# Mutating a helical minibinder against a DUF3077 protein

An asparagine stands out on one helical face of this target, a polar side chain amid valines, with an aspartate one turn away. The target is a DUF3077 domain-containing protein from Pseudomonadota, and the sequence may represent just one domain.

Target sequence: MFAKLKDDQLTTTQQTFHRCPGGGWPLFCVREGVPTESALEHASNLLSCVHYVAQQAADGPATGMAKALWTVMHMVEAANAIVDASVERAGE

Starting binder: SDEIEEIKEIKEEIKEMQEKNDKRQDKQLKLLAKLRKKSDDEEKLAELIKANRIVLRQEKTVDLIFTIVLGMLEEAIEELEEEEE

Structure prediction before any mutation:
Amino acid sequence: MFAKLKDDQLTTTQQTFHRCPGGGWPLFCVREGVPTESALEHASNLLSCVHYVAQQAADGPATGMAKALWTVMHMVEAANAIVDASVERAGE
Amino acid sequence: SDEIEEIKEIKEEIKEMQEKNDKRQDKQLKLLAKLRKKSDDEEKLAELIKANRIVLRQEKTVDLIFTIVLGMLEEAIEELEEEEE
């Protein structure tokens, strides 16, 4: 009955992120049907960049910190959407 | 001021990201457990398990960095508010 994972359980679901100002339509989504391993590798790359930029923001001068942190938050939001798209079917 | 308000906005967004991480990590752990039970294509599942573990570890590191950043933002807000008074 549940002896084998199906192909669609090893691919992403659609996950939206980066909503327009005022909480309207999201501008981006994780595309459905991407092999989950590939999607998670991309999320890992984003999180490595997050680590670097956030560390530079913490270590550097206050000038530009806000923009660096906004950049970090956008990348984390994208990585989070990829993870959510990769694990949504796991709770089944 | 505009600067203080922008920093407060960033602080709130970071807090929300941290609060949602616990549920996300629970789902990732459940996925890992399911994959270990259903290993009928061992090489394919091994790389997926590895990718999940790497991302989970990275997410925990980001949480620690966010905690440090939140402390820095709190100090910056206090300093800026004192200067405006």

The labels given to binding here rest on scoring predicted structures, so neither structures nor outcomes are measured.

The binder has 85 residues and two helices. Its first helix runs along target Trp70, Met73, Asn80, Asp84 and Val87, while its second meets target Leu40, Ser44, Leu47 and His51. Each trial mutates the parent sequence, the best binder so far, and is compared with it.

## Trial 1: lysine in place of Arg24, isoleucine in place of Leu31, phenylalanine in place of Asn52

These mutations are predicted to destabilize the complex severely. In the parent, Arg24 forms a salt bridge with target Asp84, Leu31 rests on target Val87 and Ala90, and Asn52 grazes target Leu40 and Val87. The variant has no reliable pose, so the responsible change is unclear.

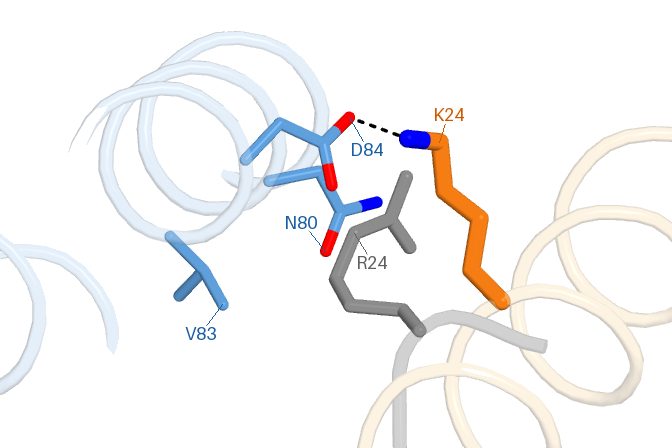
Lysine (new, orange) in place of Arg24 (old, gray), with target Asn80, Val83 and Asp84 (blue). Each close-up shows one of several predicted models, with close polar atoms joined by dashes; the text follows the consensus of the predictions, so the two can differ.

## Trial 2: valine in place of Ile65, isoleucine in place of Phe66

Predicted binding is sharply reduced. Val65 keeps target His51 and adds Val50, but Ile66 loses the ring's contacts with target Val72 and Val76. The binder shifts and its first helix releases target Trp70. Two smaller side chains may fill this hydrophobic stretch less well.

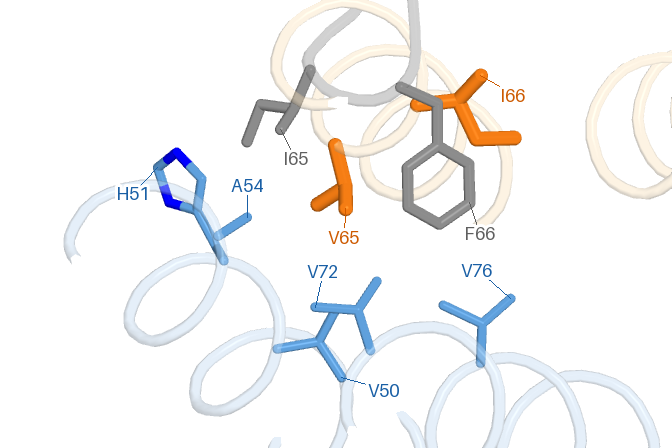
Valine in place of Ile65 and isoleucine in place of Phe66, with target Val50, His51, Val72 and Val76.

## Trial 3: serine in place of Gln28, aspartate in place of Glu59, methionine in place of Phe66

The result is a large predicted loss. Gln28 originally lies against target Val83, while Glu59 only brushes the target. Both replacements shorten the side chain's reach, and methionine removes the ring facing target Val72 and Val76. With no dependable model, these effects cannot be separated.

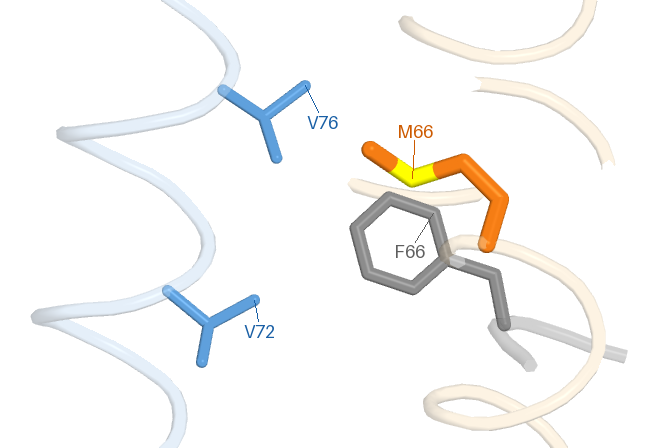
Methionine in place of Phe66, with target Val72 and Val76.

## Trial 4: isoleucine in place of Val62, tyrosine in place of Phe66

The modelled interaction gets much weaker. Position 62 moves from target Val50 to Leu47 and Asn80. Tyr66 keeps target Val76 and hydrogen-bonds to Asn80, but leaves Val72. As the binder shifts, its Ile10 loses target Leu69 and Met73, so the new bond may come at the expense of packing.

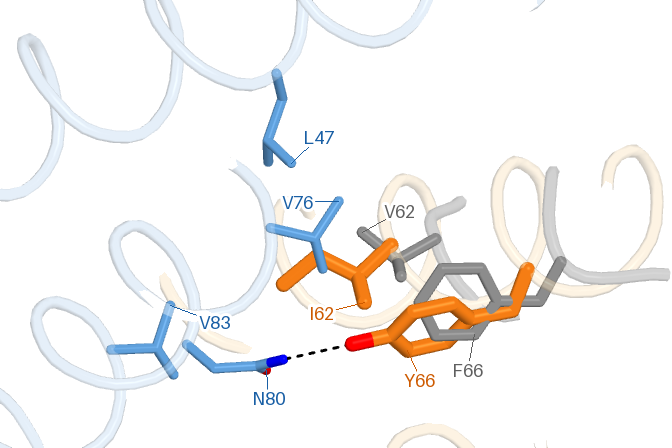
Isoleucine in place of Val62 and tyrosine in place of Phe66, near target Leu47, Val76, Asn80 and Val83, with the old binder superimposed on the new pose.

## Trial 5: valine in place of Ile65, leucine in place of Phe66

This pair is expected to hurt considerably. The parent residues cover target His51, Val72 and Val76, whereas the variant cannot be placed with confidence. Both replacements are hydrophobic, suggesting that size or shape also matters here.

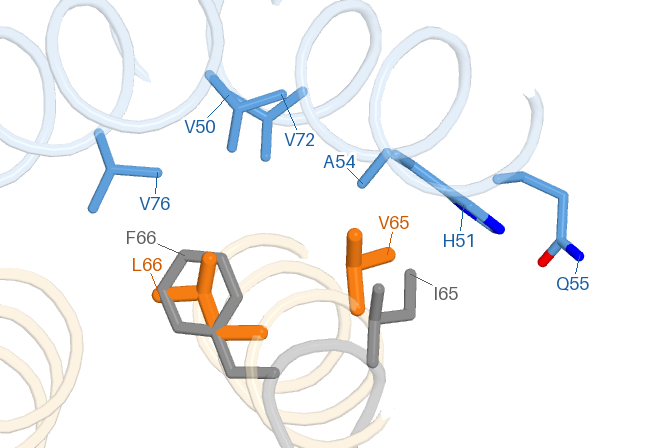
Valine in place of Ile65 and leucine in place of Phe66, overlaid on the earlier pose near target His51, Val72 and Val76.

## Trial 6: phenylalanine in place of Arg24, histidine in place of Glu47 and of Gln58

A steep loss is predicted. Phe24 touches target Asp84 but cannot form a salt bridge. His58 trades hydrogen bonds with target Ser44 and Ser48 for one with Asn80, and the binder shifts. His47 removes a like-charge pairing with target Glu37 and meets Leu10, but any benefit seems outweighed by the lost polar contacts.

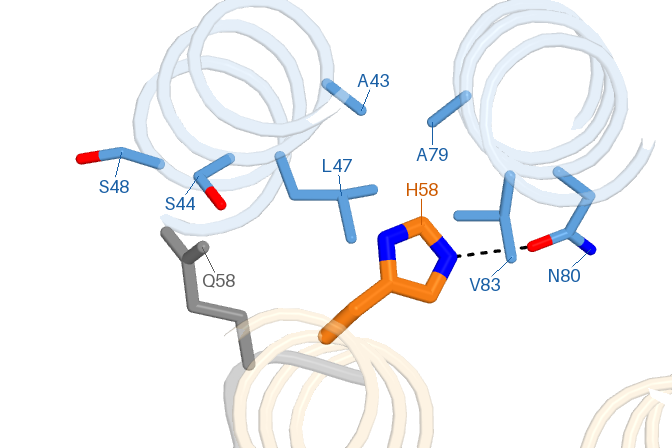
Histidine in place of Gln58, with target Ser44, Leu47, Ser48 and Asn80.

## Trial 7: lysine in place of Arg24, isoleucine in place of Leu31, aspartate in place of Thr61

Predicted binding is essentially unchanged, and the parent stays. Lys24 preserves the salt bridge to target Asp84, Ile31 keeps target Val87 but loses Ala90, and position 61 remains peripheral. A shifted pose gives up target Trp70 and gains hydrogen bonds to Asn80 and Asp84. Since trial 1 shares the first two mutations, its phenylalanine at 52 becomes the likely culprit there.

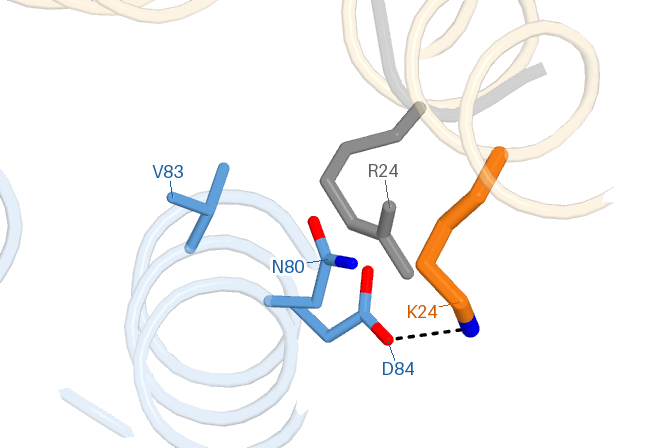
Lysine in place of Arg24, with target Asn80, Val83 and Asp84.

## Trial 8: lysine in place of Arg24, alanine in place of Leu64

These mutations are predicted to stabilize the complex, and both enter the parent sequence. Lys24 retains the salt bridge to target Asp84. Leu64 had no consistent contact, and Ala64 only skims target His51.

The binder moves away from target Trp70, while its Asn21 and Gln28 gain hydrogen bonds to target Asn80 and Asp84, respectively. Those bonds also appear in trial 7, so they cannot fully explain the gain. The smaller alanine may ease the fit, but neither mutation is tested alone.

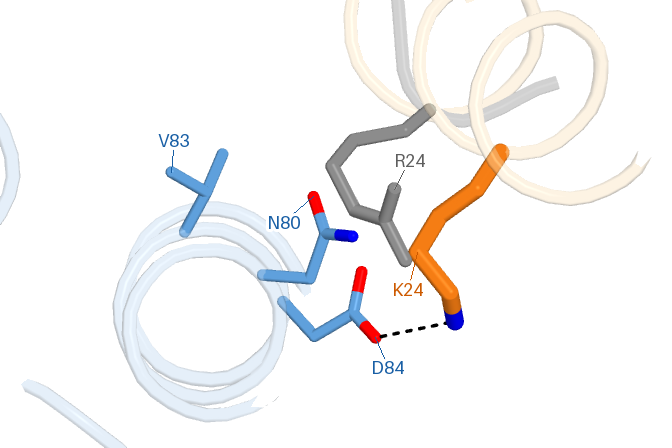
Lysine in place of Arg24, beside target Asn80, Val83 and Asp84.

## Trial 9: proline in place of Glu47, aspartate in place of Phe66, isoleucine in place of Leu73

The modelled interaction weakens drastically, leaving no credible pose. In the new parent, Glu47 hydrogen-bonds to the backbone of target Leu10, Phe66 only grazes target Val72 and Val76, and Leu73 meets target Leu69. Proline may disrupt the helix, and aspartate is a poor chemical match for valines.

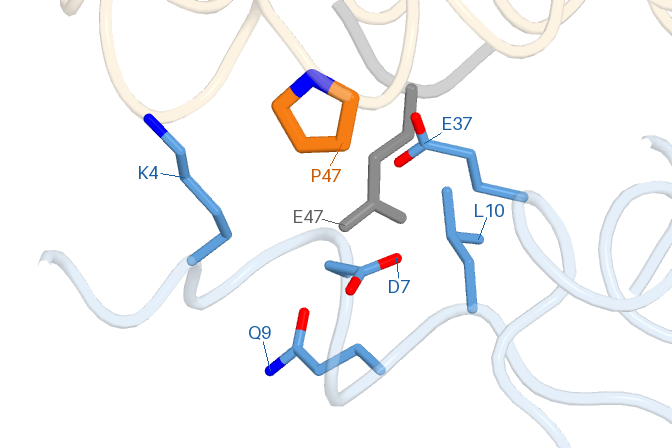
Proline in place of Glu47, with target Gln9, Leu10 and Glu37.

## Trial 10: phenylalanine in place of Leu31, leucine in place of Glu47, alanine in place of Leu48

This combination is expected to hurt badly. Phe31 still touches target Val87. Leu47, unable to make glutamate's hydrogen bond, moves to target Thr36, Leu40 and Val87, while Ala48 loses target Leu10. Releasing that target loop may explain the shifted pose, which also breaks binder Asn21's bond to target Asn80.

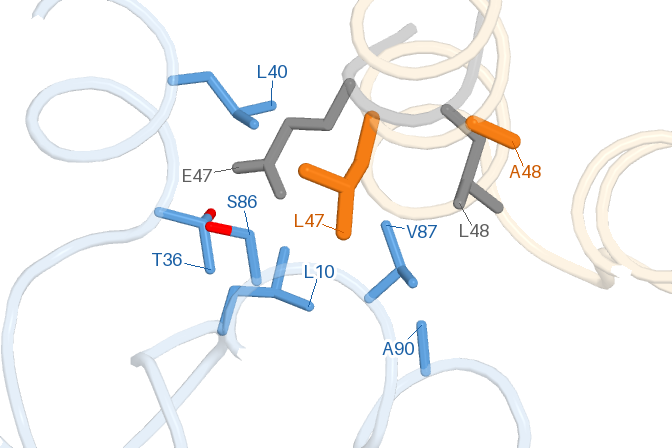
Leucine in place of Glu47 and alanine in place of Leu48, near target Leu10, Thr36, Leu40 and Val87, with the old binder superimposed on the new pose.

## Trial 11: valine in place of Ile10, tryptophan in place of Gln28

Predicted binding is greatly reduced. Position 10 hardly touches the target before or after. Trp28 keeps target Val87 but loses Val83 and the hydrogen bond to Asp84. Binder Met17 and Asn21 lose contacts too, as though the bulky ring pries the first helix away.

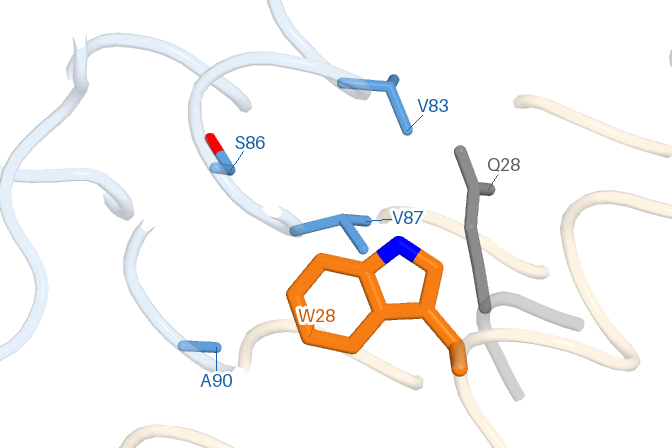
Tryptophan in place of Gln28, near target Val83 and Val87, with the old binder superimposed on the new pose.

## Trial 12: tryptophan in place of Gln28, arginine in place of Glu47

The pair is predicted to destabilize the complex markedly. Trp28 again keeps only target Val87, and binder Asn21 again releases target Asn80. Arg47 touches target Leu10 but loses the backbone hydrogen bond, perhaps because arginine cannot act as an acceptor as glutamate can.

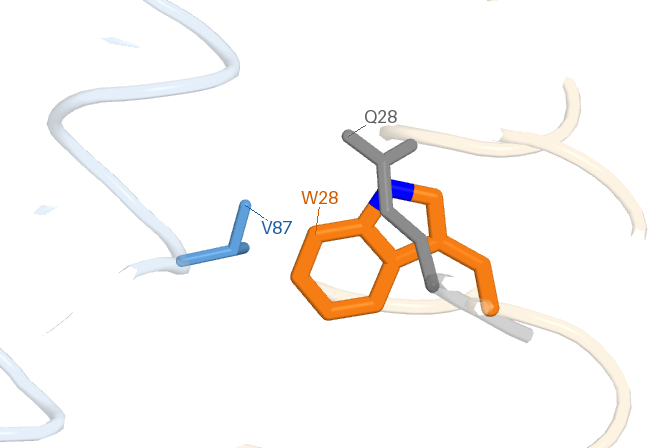
Tryptophan in place of Gln28, with target Val87.

## Trial 13: histidine in place of Asn21 and of Ile65, tyrosine in place of Val69

A large predicted loss follows, with no trustworthy pose. Asn21 had hydrogen-bonded to target Asn80, Ile65 had covered target Val50, His51 and Val72, and Val69 had met target Leu69 and Val72. Rings with polar groups may be too bulky for these close contacts.

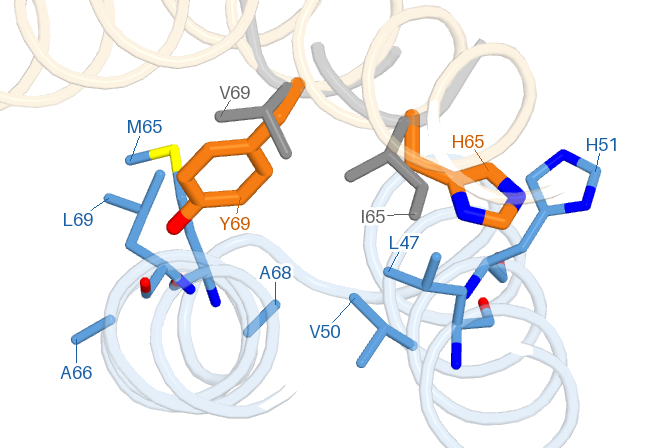
Histidine in place of Ile65 and tyrosine in place of Val69, overlaid on the earlier pose near target Val50, His51 and Leu69.

## Trial 14: lysine in place of Gln28, asparagine in place of Leu48, lysine in place of Leu73

The modelled interaction gets far weaker. Lys28 forms a salt bridge with target Asp84 but abandons Val83 and Val87. Asn48 scarcely reaches target Leu10, Lys73 leaves target Leu69, and the binder shifts. The added charge pair apparently cannot repay the lost hydrophobic packing.

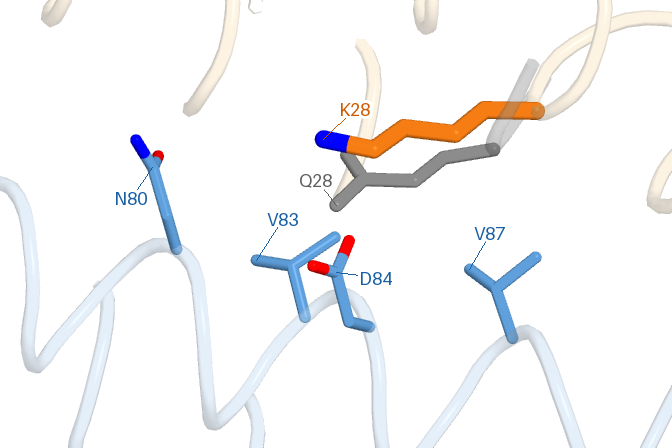
Lysine in place of Gln28, with target Asn80, Val83, Asp84 and Val87.

## Trial 15: tryptophan in place of Gln28, aspartate in place of Thr61

Predicted binding is heavily reduced, and no pose is convincing. Tryptophan again displaces the glutamine that bonds to target Asp84. Aspartate at 61 was tolerated in trial 7, but this parent's Thr61 rests on target Leu47, where a charge may be less welcome.

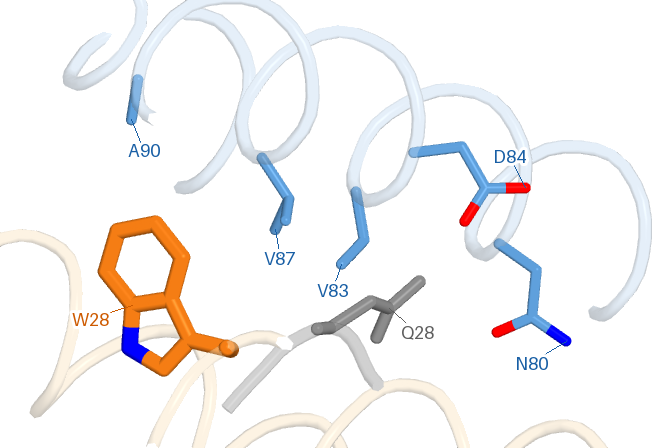
Tryptophan in place of Gln28, with target Val83, Asp84 and Val87.

## Trial 16: valine in place of Leu35, histidine in place of Lys38

These mutations are expected to hurt substantially, and the binder's placement becomes uncertain. Leu35 had touched target Ala90, while Lys38 had no lasting partner. Such sparse contacts do not explain the loss, although both replacements favor helices less than the originals.

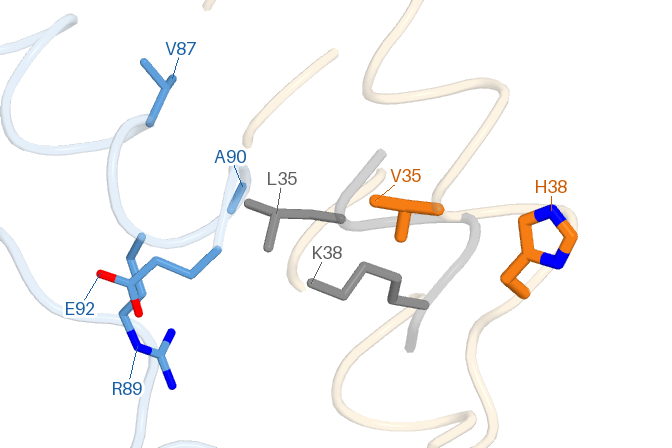
Valine in place of Leu35 and histidine in place of Lys38, with target Val87, Arg89, Ala90 and Glu92.

## Trial 17: glutamate in place of Lys44, lysine in place of Arg53, isoleucine in place of Val55

The result is a predicted gain, and all three mutations join the parent sequence. Val55 only brushed target Leu40 and Val83, whereas Ile55, one carbon larger, sits against both. Glu44 keeps contact with target Leu10, position 53 stays off the interface, and binder Leu35 loses target Ala90. Better hydrophobic filling at 55 is a plausible cause, though it is not isolated.

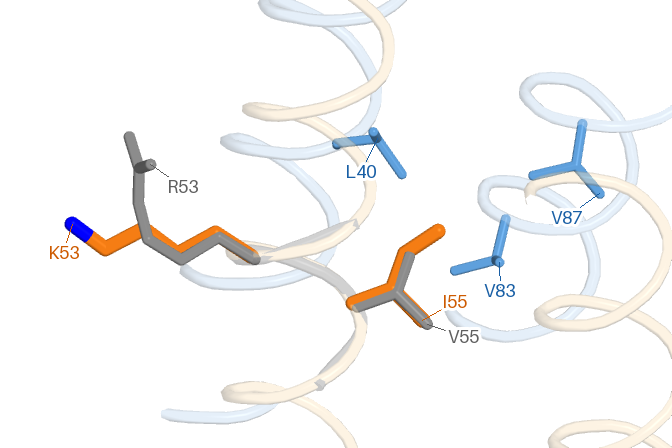
Isoleucine in place of Val55 and lysine in place of Arg53, with target Leu40, Val83 and Val87.

## Trial 18: isoleucine in place of Val62, valine in place of Met72, lysine in place of Ala76

This set is predicted to destabilize the complex strongly, with no reliable pose. In the parent, Val62 meets target Leu47, Met72 spans target Ala57, Ala58 and Met65, and Ala76 touches that same methionine. Valine may lack the reach needed at 72, while lysine brings bulk and charge to a nonpolar contact.

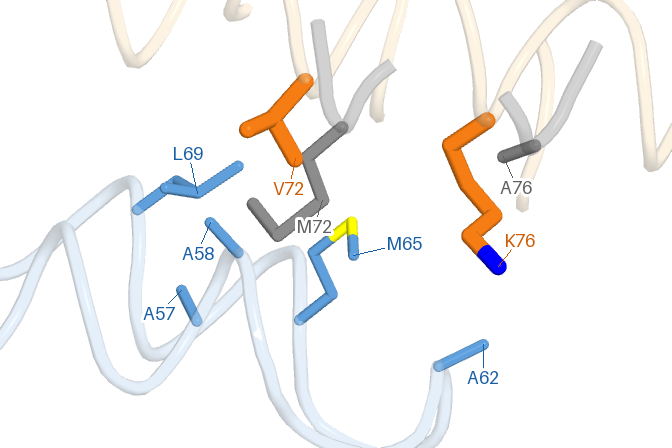
Valine in place of Met72 and lysine in place of Ala76, with target Ala57, Ala58 and Met65.

## The final design

The best design comes from trial 17 and carries Lys24, Glu44, Lys53, Ile55 and Ala64. Its interface is modelled with confidence, and its predicted binding is greatly improved over the start.

Final binder: SDEIEEIKEIKEEIKEMQEKNDKKQDKQLKLLAKLRKKSDDEEELAELIKANKIILRQEKTVDAIFTIVLGMLEEAIEELEEEEE

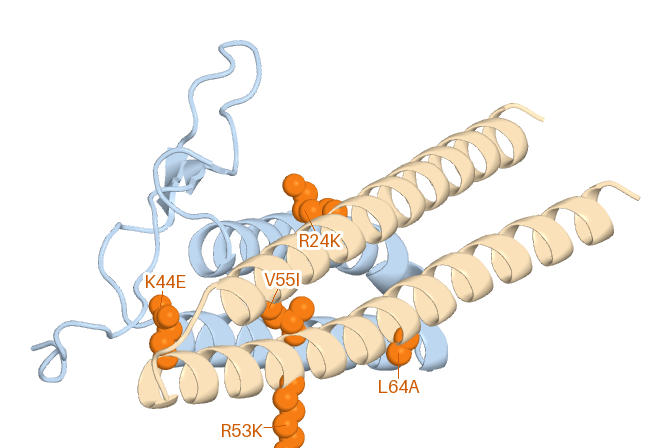
The final complex, with the target pale blue, the binder pale orange and side chains that differ from the start as orange spheres.

## What this target wants

On the binder's first helix, the predictions favor polar partners for target Asn80 and Asp84: asparagine at 21, a positive charge at 24, and glutamine at 28, which also covers target Val83 and Val87. Nonpolar Ile14 and Met17 share target Met73.

On the second helix, they favor Glu47 and Leu48 against the target's Leu10 loop, and Gln58 bonded to target Ser44. Hydrophobic side chains carry much of the rest: binder Ile55 between target Leu40 and Val83, Val62 on target Leu47, Ile65 on target Val50 and His51, Val69 and Leu73 on target Leu69, and Met72 on target Met65.

The predictions disfavor tryptophan at 28, replacing Glu47 or Phe66, and trading nonpolar packing for charge. Because every trial combines mutations, these preferences remain inferences about individual positions.